Client: This site mixes aromatic and aliphatic side chains with serines and scattered charges, so a binder has to cover greasy surface without stranding polar groups. The target is a Sigma-70 family RNA polymerase sigma factor from Bacteroidales, possibly just one domain of it.

Target sequence: MPEDQAGKLFSAGISFMCSNAFSAAYYCFELIPHKDFGLLYNKALCCFMVNWYDECHRLLCEAEHLLPGNAGVTADRLPEAFLRYRHDDEPPYCPMPQDTPIQLAYVQILRLKAEAAFRLGLHTEVKAISNRLGRKYKHIESLIKNHDKDEDK

Starting minibinder, 82 residues: NIPSSISEEEKEKKMNDPEFQKKIIKFLKKQQKEALKKSKYGKKIKEAFDKRDKTLEEPEELSPEQLKAAIDVALIIISLNS

The predicted pose of the binder on its target:
């Protein structure tokens, strides 16, 4: 596939996601023949938004395997705009643009994976992800608190 | 009747043509149905998307950006099948 066609498909997929057209977005990303972590993240988010949590989780596991082994070591060097606007309170329901820094991609992949894992009942995994991210992300800590309340019934 | 390529100027004209818009949406729905038939998870995919994704069913529900994206995707699919 020509590189300009893959770029158009990627951009079209993001445009559909911003308009809540998640099935159209998903099929745009399916047409791109190579894999990268950004493509897999955006496909996973499409699945998440239509409650297809097991496929979302699977795609995010695959995306995580494409990250360099040292991505987690440098995760505290996040883009200034991300830190300035305090994007840690809500789940990461935004598409991942082309050329997202690896450190931010690592964080966003794990944050969405925690949300999918919670909906799949994988609560040990949610806690493990929270620990890997330094327990900094309020949306994940809320998932842990909600589960602990349900277990106390 | 969907051409195999069109210029950016022709795209702008086609974005204002309701009959062309309907052809693009119909074409994309057909391609999605065929992909779902071949998918291991086809029924689950269809059920999940049907609950949340209604935007390709009516042309007037598409933004200009979304419609341009639909045209680009249709042209790429046609190119891949040639």
């Amino acid at each position: 596939m020509p590189e300009d066609q893959a770029g158009k498909l990627f951009s079209a997929g993001i445009s559909f996601m911003c308009s809540n057209a998640f099935s159209a977005a998903y099929y745009c990303f399916e047409l791109i023949p190579h894999k990268d972590f950004g493509l897999l993240y955006n496909k996973a988010l499409c699945c998440f938004m239509v409650n297809w949590y097991d496929e979302c989780h699977r795609l995010l596991c695959e995306a995580e395997h494409l990250l360099p082994g040292n991505a987690g070591v440098t995760a505290d060097r996040l883009p200034e705009a991300f830190l300035r606007y305090r994007h840690d309170d809500e789940p990461p329901y935004c598409p991942m643009p082309q050329d997202t820094p690896i450190q931010l991609a690592y964080v966003q992949i794990l944050r969405l994976k925690a949300e999918a894992a919670f909906r799949l009942g994988l609560h040990t995994e949610v806690k493990a992800i929270s620990n890997r991210l330094g327990r900094k992300y309020k949306h994940i800590e809320s998932l842990i608190k909600n589960h602990d309340k349900d277990e106390d019934k | 009747n969907i051409p195999s390529s069109i210029s950016e100027e022709e795209k702008e004209k086609k974005m204002n043509d309701p009959e062309f818009q309907k052809k693009i949406i119909k074409f994309l729905k057909k391609q999605q149905k065929e992909a779902l038939k071949k998918s291991k998870y086809g029924k689950k995919i269809k059920e999940a998307f049907d609950k949340r994704d209604k935007t390709l069913e009516e042309p007037e529900e598409l933004s200009p950006e979304q419609l341009k994206a639909a045209i680009d995707v249709a042209l790429i699919i046609i190119s891949l099948n040639s």

Consultant: Every structure and binding outcome here is computed from modelled interfaces, and none is measured. The starting design has no reliable placement on the target.

Client: After A48I/R52M, does binding go down?

Consultant: No, it is predicted to stay level. Both edits make the binder's third helix greasier, but it still finds no definite position on the target. The starting design remains the running best.

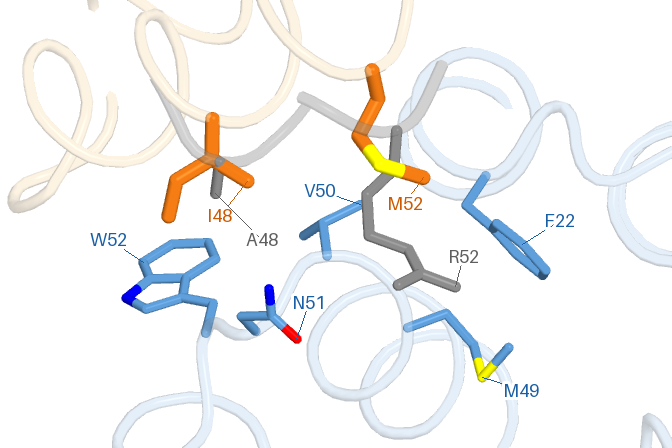
A48I/R52M near target Met49, Val50 and Trp52, with old side chains gray, new ones orange and target residues blue. Here and below, any dashes link polar atoms that lie close in one sampled model; the description keeps to bonds found in a majority of the models.

Client: I need a binder at least as good as the running best. Does A69H clear that bar?

Consultant: Yes, and the prediction surpasses it. The binder now settles into place, with His69 on its fourth helix against target Ser11, Ala12 and Ser15. A compact polar ring plausibly suits these small, partly polar residues, reaching further than alanine can. A69H is kept.

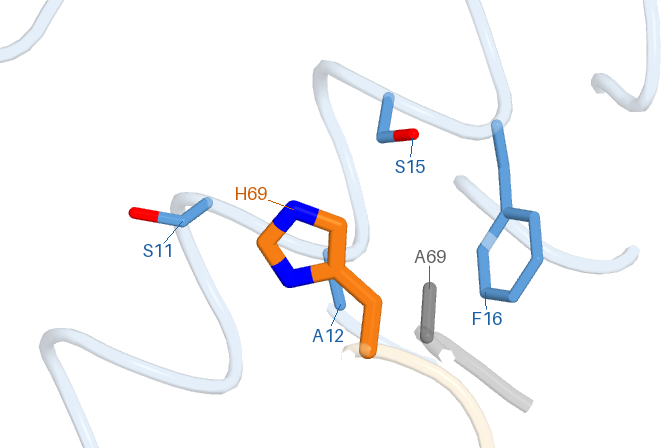
A69H beside target Ser11, Ala12, Ser15 and Phe16.

Client: Does F49W make this a better binder?

Consultant: No, it is predicted to be no different. Binder Phe49 lies against target Phe22, Ser23, Tyr26 and Val50, and tryptophan retains all but Phe22. The larger ring finds no new partner, and Phe49 stays.

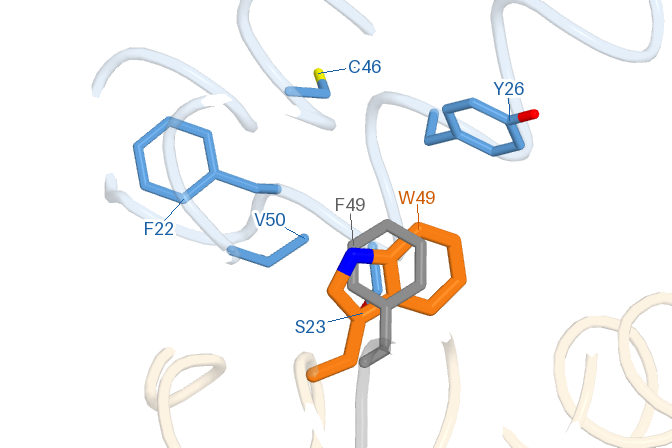
F49W among target Phe22, Ser23, Tyr26 and Val50.

Client: What happens to binding with Q66S/I76S?

Consultant: Predicted binding gets far weaker. On the fourth helix, binder Gln66 hydrogen-bonds to target Ser19, and binder Ile76 covers target Gln5 and Leu9. With two serines, the placement becomes uncertain. Lost reach or lost hydrophobic cover could be responsible, and neither edit is kept.

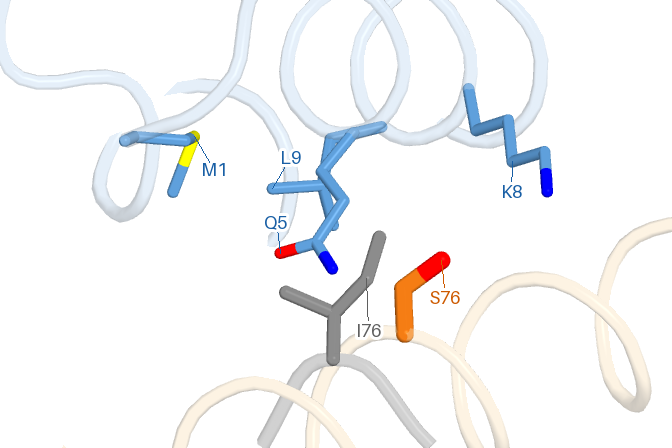
I76S near target Met1, Gln5, Lys8 and Leu9.

Client: Does binding drop after Q31M/T55Q?

Consultant: No, it holds level in the prediction. Binder Gln31, on the second helix, only grazes target Tyr27, and methionine finds no lasting partner. Binder loop position 55 has none before or after. Both appear peripheral here, and the pair is set aside.

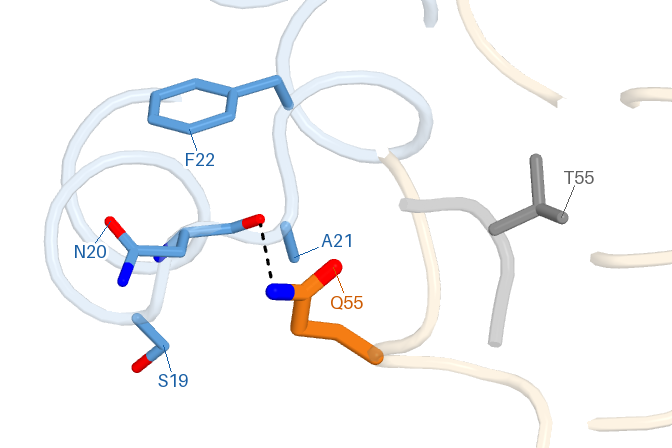
T55Q near target Ser19 to Phe22, with the old binder laid onto the new pose.

Client: Does Q32M at least equal the running best?

Consultant: Yes, it is predicted to beat it. Binder Gln32, on the second helix, hydrogen-bonds to target Ser23 and touches Tyr27. Methionine gives up those bonds and rests against target Ser23, Ala24 and Tyr27, which suggests that flexible nonpolar cover is worth more at this spot. Q32M is carried forward.

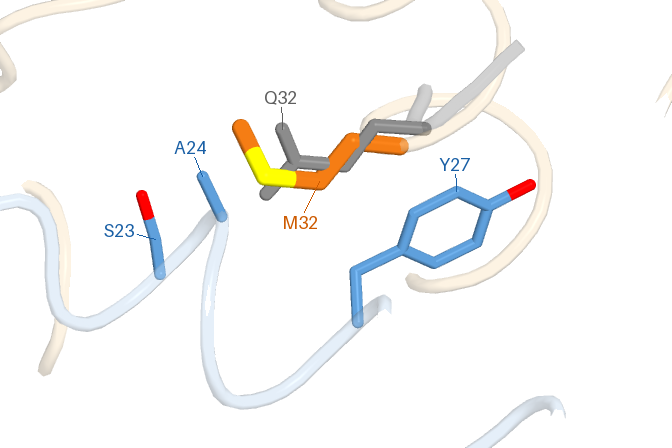
Q32M beside target Ser23, Ala24 and Tyr27.

Client: Is the binder better with I76A/I77L?

Consultant: No, it is predicted to be far worse. Binder Ile76 covers target Gln5 and Leu9, while its neighbour Ile77 meets target Tyr27 and Leu31. Shrinking one and reshaping the other leaves no dependable docking. Both trials that shorten Ile76 fare badly, though neither isolates it. The isoleucines stay.

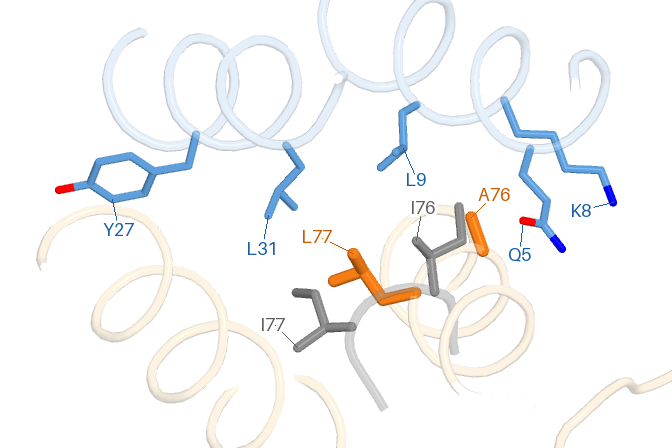
I76A/I77L near target Gln5, Leu9, Tyr27 and Leu31.

Client: What does M32G/A48I do to binding?

Consultant: It is expected to become much weaker, and the binder loses its defined position. Glycine removes the side chain covering target Ser23, Ala24 and Tyr27, and may loosen the helix. Binder Ala48 only brushes target Val50 and Trp52, but isoleucine could crowd them, so blame cannot be assigned. Both edits are dropped.

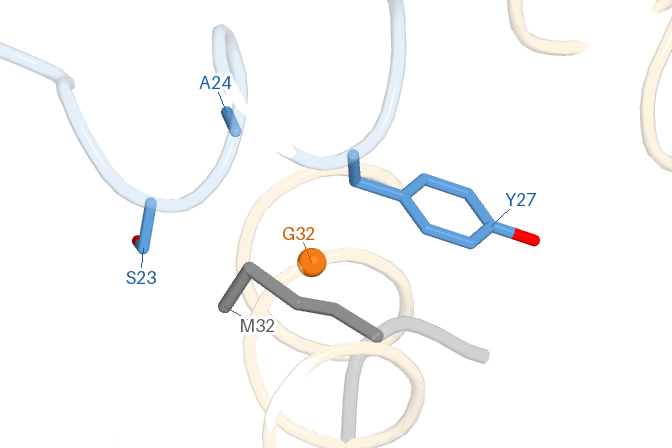
M32G beside target Ser23, Ala24 and Tyr27.

Client: After L56F, does binding go down?

Consultant: No, modelled binding stays level. Binder Leu56, in a loop, touches target Ala24, and phenylalanine also reaches target Phe16. That added aromatic contact brings no evident benefit, so Leu56 remains.

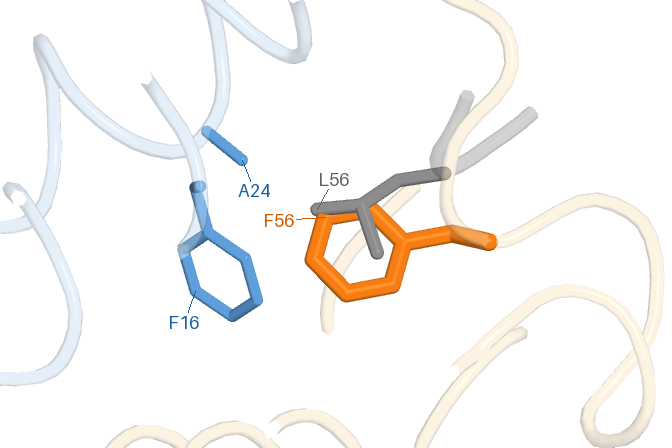
L56F with target Phe16 and Ala24.

Client: Is H69T/D72Q at least as good as the running best?

Consultant: No, its prediction falls short. Binder Thr69 hydrogen-bonds to target Ser15 and touches Ala12 and Phe16, but gives up target Ser11. Binder Asp72 lies against target Lys8, whereas neutral glutamine loses that contact and presumably some charge attraction. Either edit could be costly, and neither is kept.

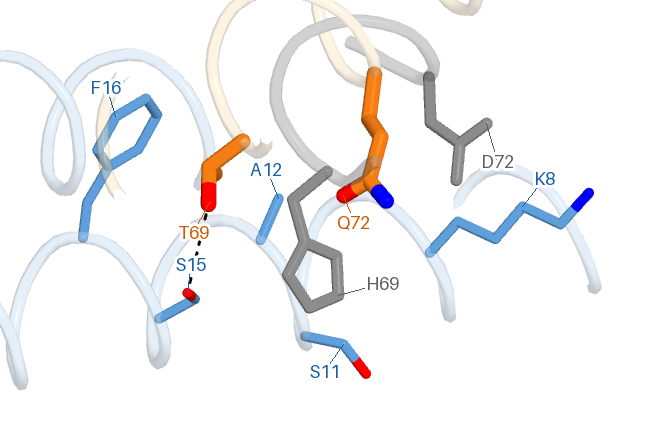
H69T/D72Q near target Lys8, Ser11, Ala12, Ser15 and Phe16.

Client: Does K44P/I45M make a better binder?

Consultant: Yes, by prediction it does. Binder Pro44 retains the contact with target Trp52 but loses lysine's salt bridge to target Asp54. It sits early in the third helix, where proline is often tolerated. Binder Met45 reaches target Tyr26 as well as Trp52, isoleucine's only partner. That reach may help, but the credit belongs to the pair, and both are kept.

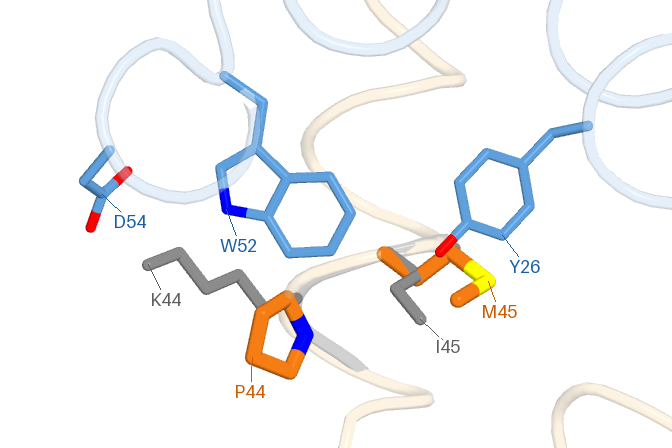
K44P/I45M beside target Tyr26, Trp52 and Asp54.

Client: What happens if we go with H69F?

Consultant: Computed binding gets far weaker. Phenylalanine touches the same target residues as histidine, Ser11, Ala12 and Ser15, so local contacts do not explain it. A larger, wholly nonpolar ring may suit the serines poorly or shift the binder, whose third helix loses contacts with target Tyr26, Asn51 and Trp52. Binder His69 stays.

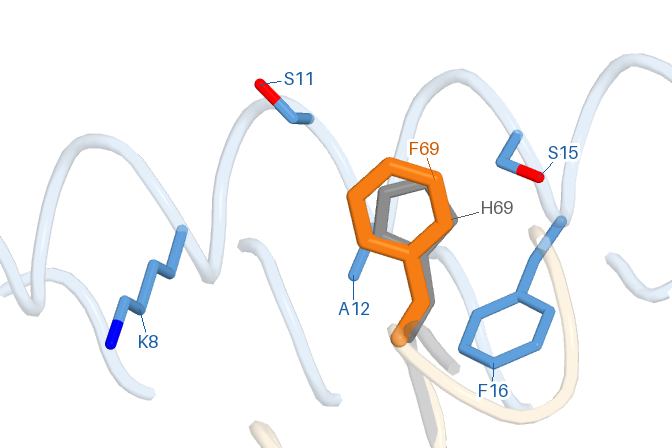
H69F beside target Ser11, Ala12 and Ser15.

Client: Does binding fall with Q31S/Q66L?

Consultant: No, it is predicted to rise instead. Binder Leu66 trades glutamine's hydrogen bonds to target Ser15 and Ser19 for packing against target Ser15 and Phe16. Binder Ser31 only skims target Tyr27, where glutamine makes fuller contact. Leucine against an aromatic ring is a plausible gain, though it is not tested alone. Both edits go forward.

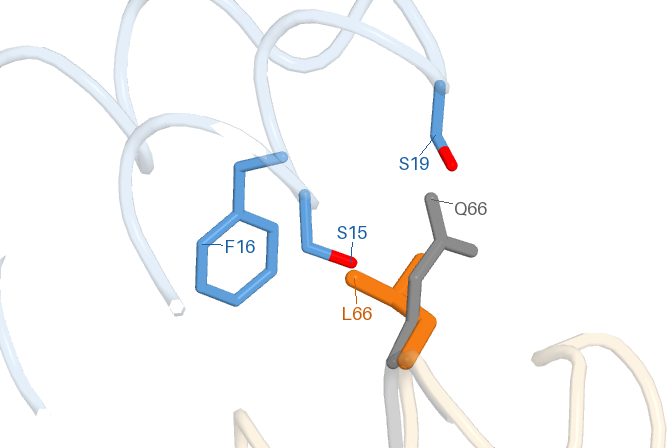
Q66L near target Ser15, Phe16 and Ser19.

Client: Does M45I/L75N clear the bar set by the running best?

Consultant: No, it is predicted to fall far short. In the running best, binder Met45 nestles among target Ser23, Tyr26, Cys47, Val50 and Trp52, with a backbone hydrogen bond to that serine. Branched isoleucine keeps only the two aromatics. Binder position 75 has no lasting target contact either way, but asparagine might destabilize its helix. Neither edit is kept.

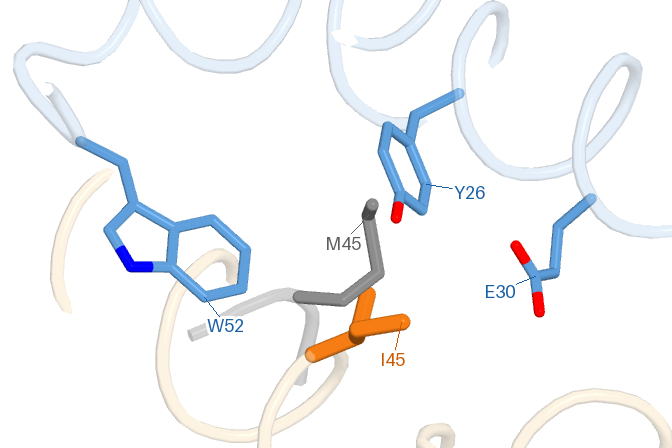
M45I near target Tyr26, Glu30 and Trp52, with the old binder laid onto the new pose.

Client: Does A70G improve the binder?

Consultant: No, it is predicted to make it worse. Alanine and glycine both scarcely reach target Phe16, so that contact explains little. Glycine may loosen the fourth helix, and elsewhere binder Pro44 loses target Trp52. Binder Ala70 stays.

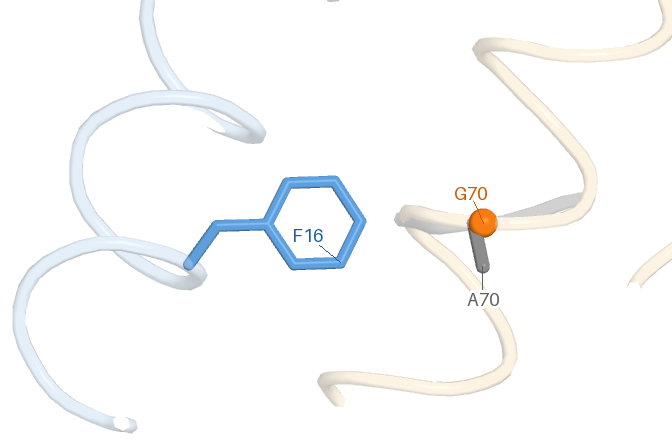
A70G near target Phe16.

Client: What happens to binding with L36F?

Consultant: Predicted binding improves. Binder Leu36, on the second helix, has no stable target partner, while phenylalanine reaches target Ser23 and Tyr27. Its ring probably extends the cover provided by binder Met32. A salt bridge also appears between binder Glu8 and target Lys8. L36F is kept.

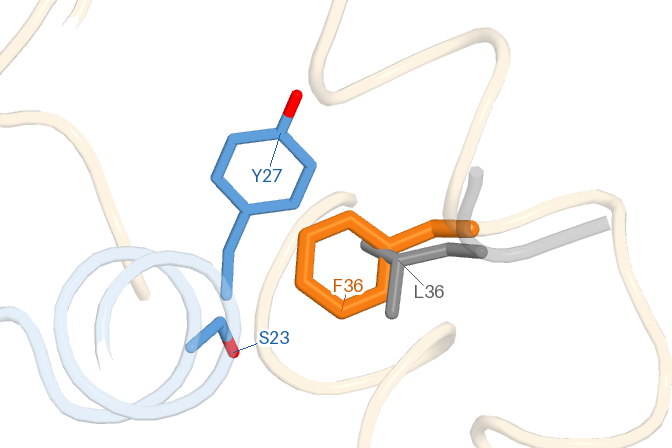
L36F beside target Ser23 and Tyr27.

Client: After D53K, does binding go down?

Consultant: Yes, it goes down in the prediction. Binder Asp53, in a loop, touches target Ala21 and hydrogen-bonds to the backbone of target Ala24. Lysine holds neither contact, probably because its longer, positive side chain cannot accept that bond. Asp53 is retained.

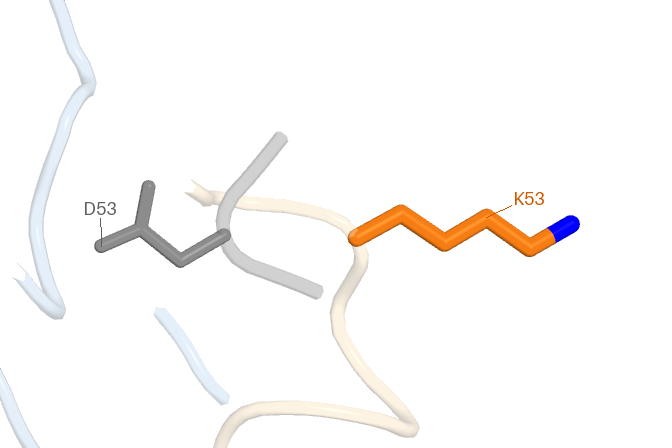
D53K, with the old binder laid onto the new pose and no target residue close enough to draw.

Client: Does A70I measure up to the running best?

Consultant: No, it is computed to fall short. Binder Ile70 gains contact with target Phe16, but elsewhere the binder's Glu8 salt bridge and Met45 backbone hydrogen bond vanish. The extra bulk may shift the whole binder. With glycine also worse, alanine seems the best fit of the three and stays.

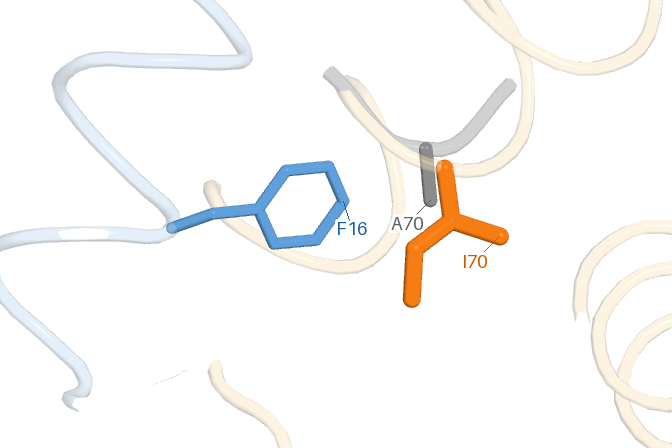
A70I near target Phe16.

Client: Does F36R make this a better binder?

Consultant: No, a worse one by prediction. Arginine hydrogen-bonds to target Ser23 but gives up phenylalanine's packing against that serine and target Tyr27. The bond apparently cannot replace the aromatic cover, so binder Phe36 stays.

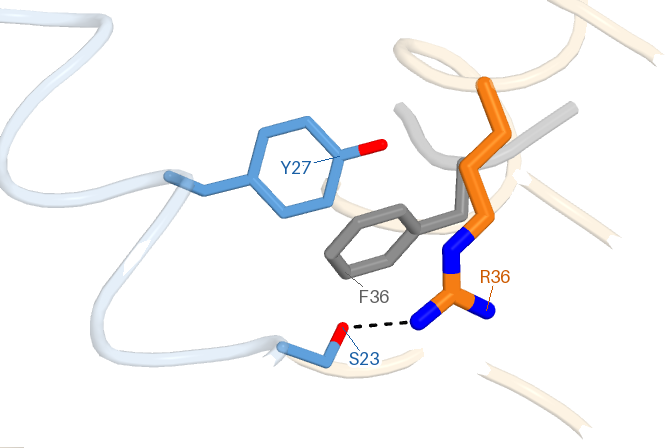
F36R beside target Ser23 and Tyr27.

Client: Which design is best overall?

Consultant: The one carrying Q31S/Q32M/L36F/K44P/I45M/Q66L/A69H. It is predicted to bind far better than the start, with a confidently modelled interface.

Final sequence: NIPSSISEEEKEKKMNDPEFQKKIIKFLKKSMKEAFKKSKYGKPMKEAFDKRDKTLEEPEELSPELLKHAIDVALIIISLNS

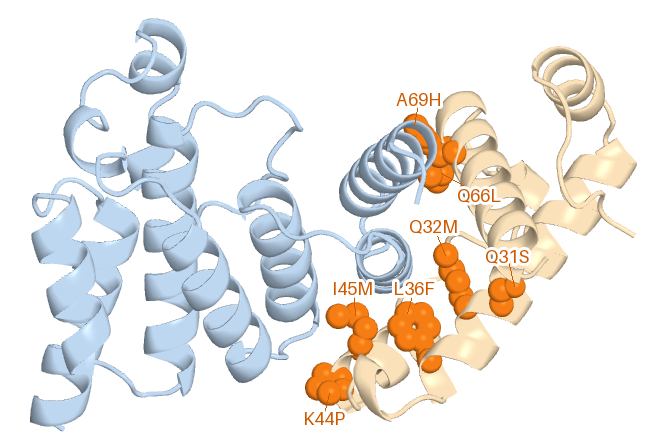
The final complex, with the target pale blue, the binder pale orange and side chains that differ from the start as orange spheres.

Client: What does this target want from a binder?

Consultant: The predictions favor nonpolar cover over its aromatic residues. Binder Met32 and Phe36 cover target Tyr27 and its surroundings, and each is supported by a single edit. Paired edits point to flexible binder Met45 among target Tyr26, Val50 and Trp52, and to binder Leu66 on target Phe16. They also support retaining binder Ile76 and Ile77 against target Leu9 and Tyr27.

Polar side chains are favored at particular spots: binder His69 against target Ser11, Ala12 and Ser15, binder Asp53 at the backbone of target Ala24, and, less certainly, binder Asp72 beside target Lys8.

On the binder, the predictions argue against phenylalanine at 69, positive side chains at 36 and 53, either glycine or added bulk at 70, and trimming the hydrophobic anchors. They favor side chains whose size and polarity fit the patch beneath them, since an extra contact or hydrogen bond alone does not ensure a gain.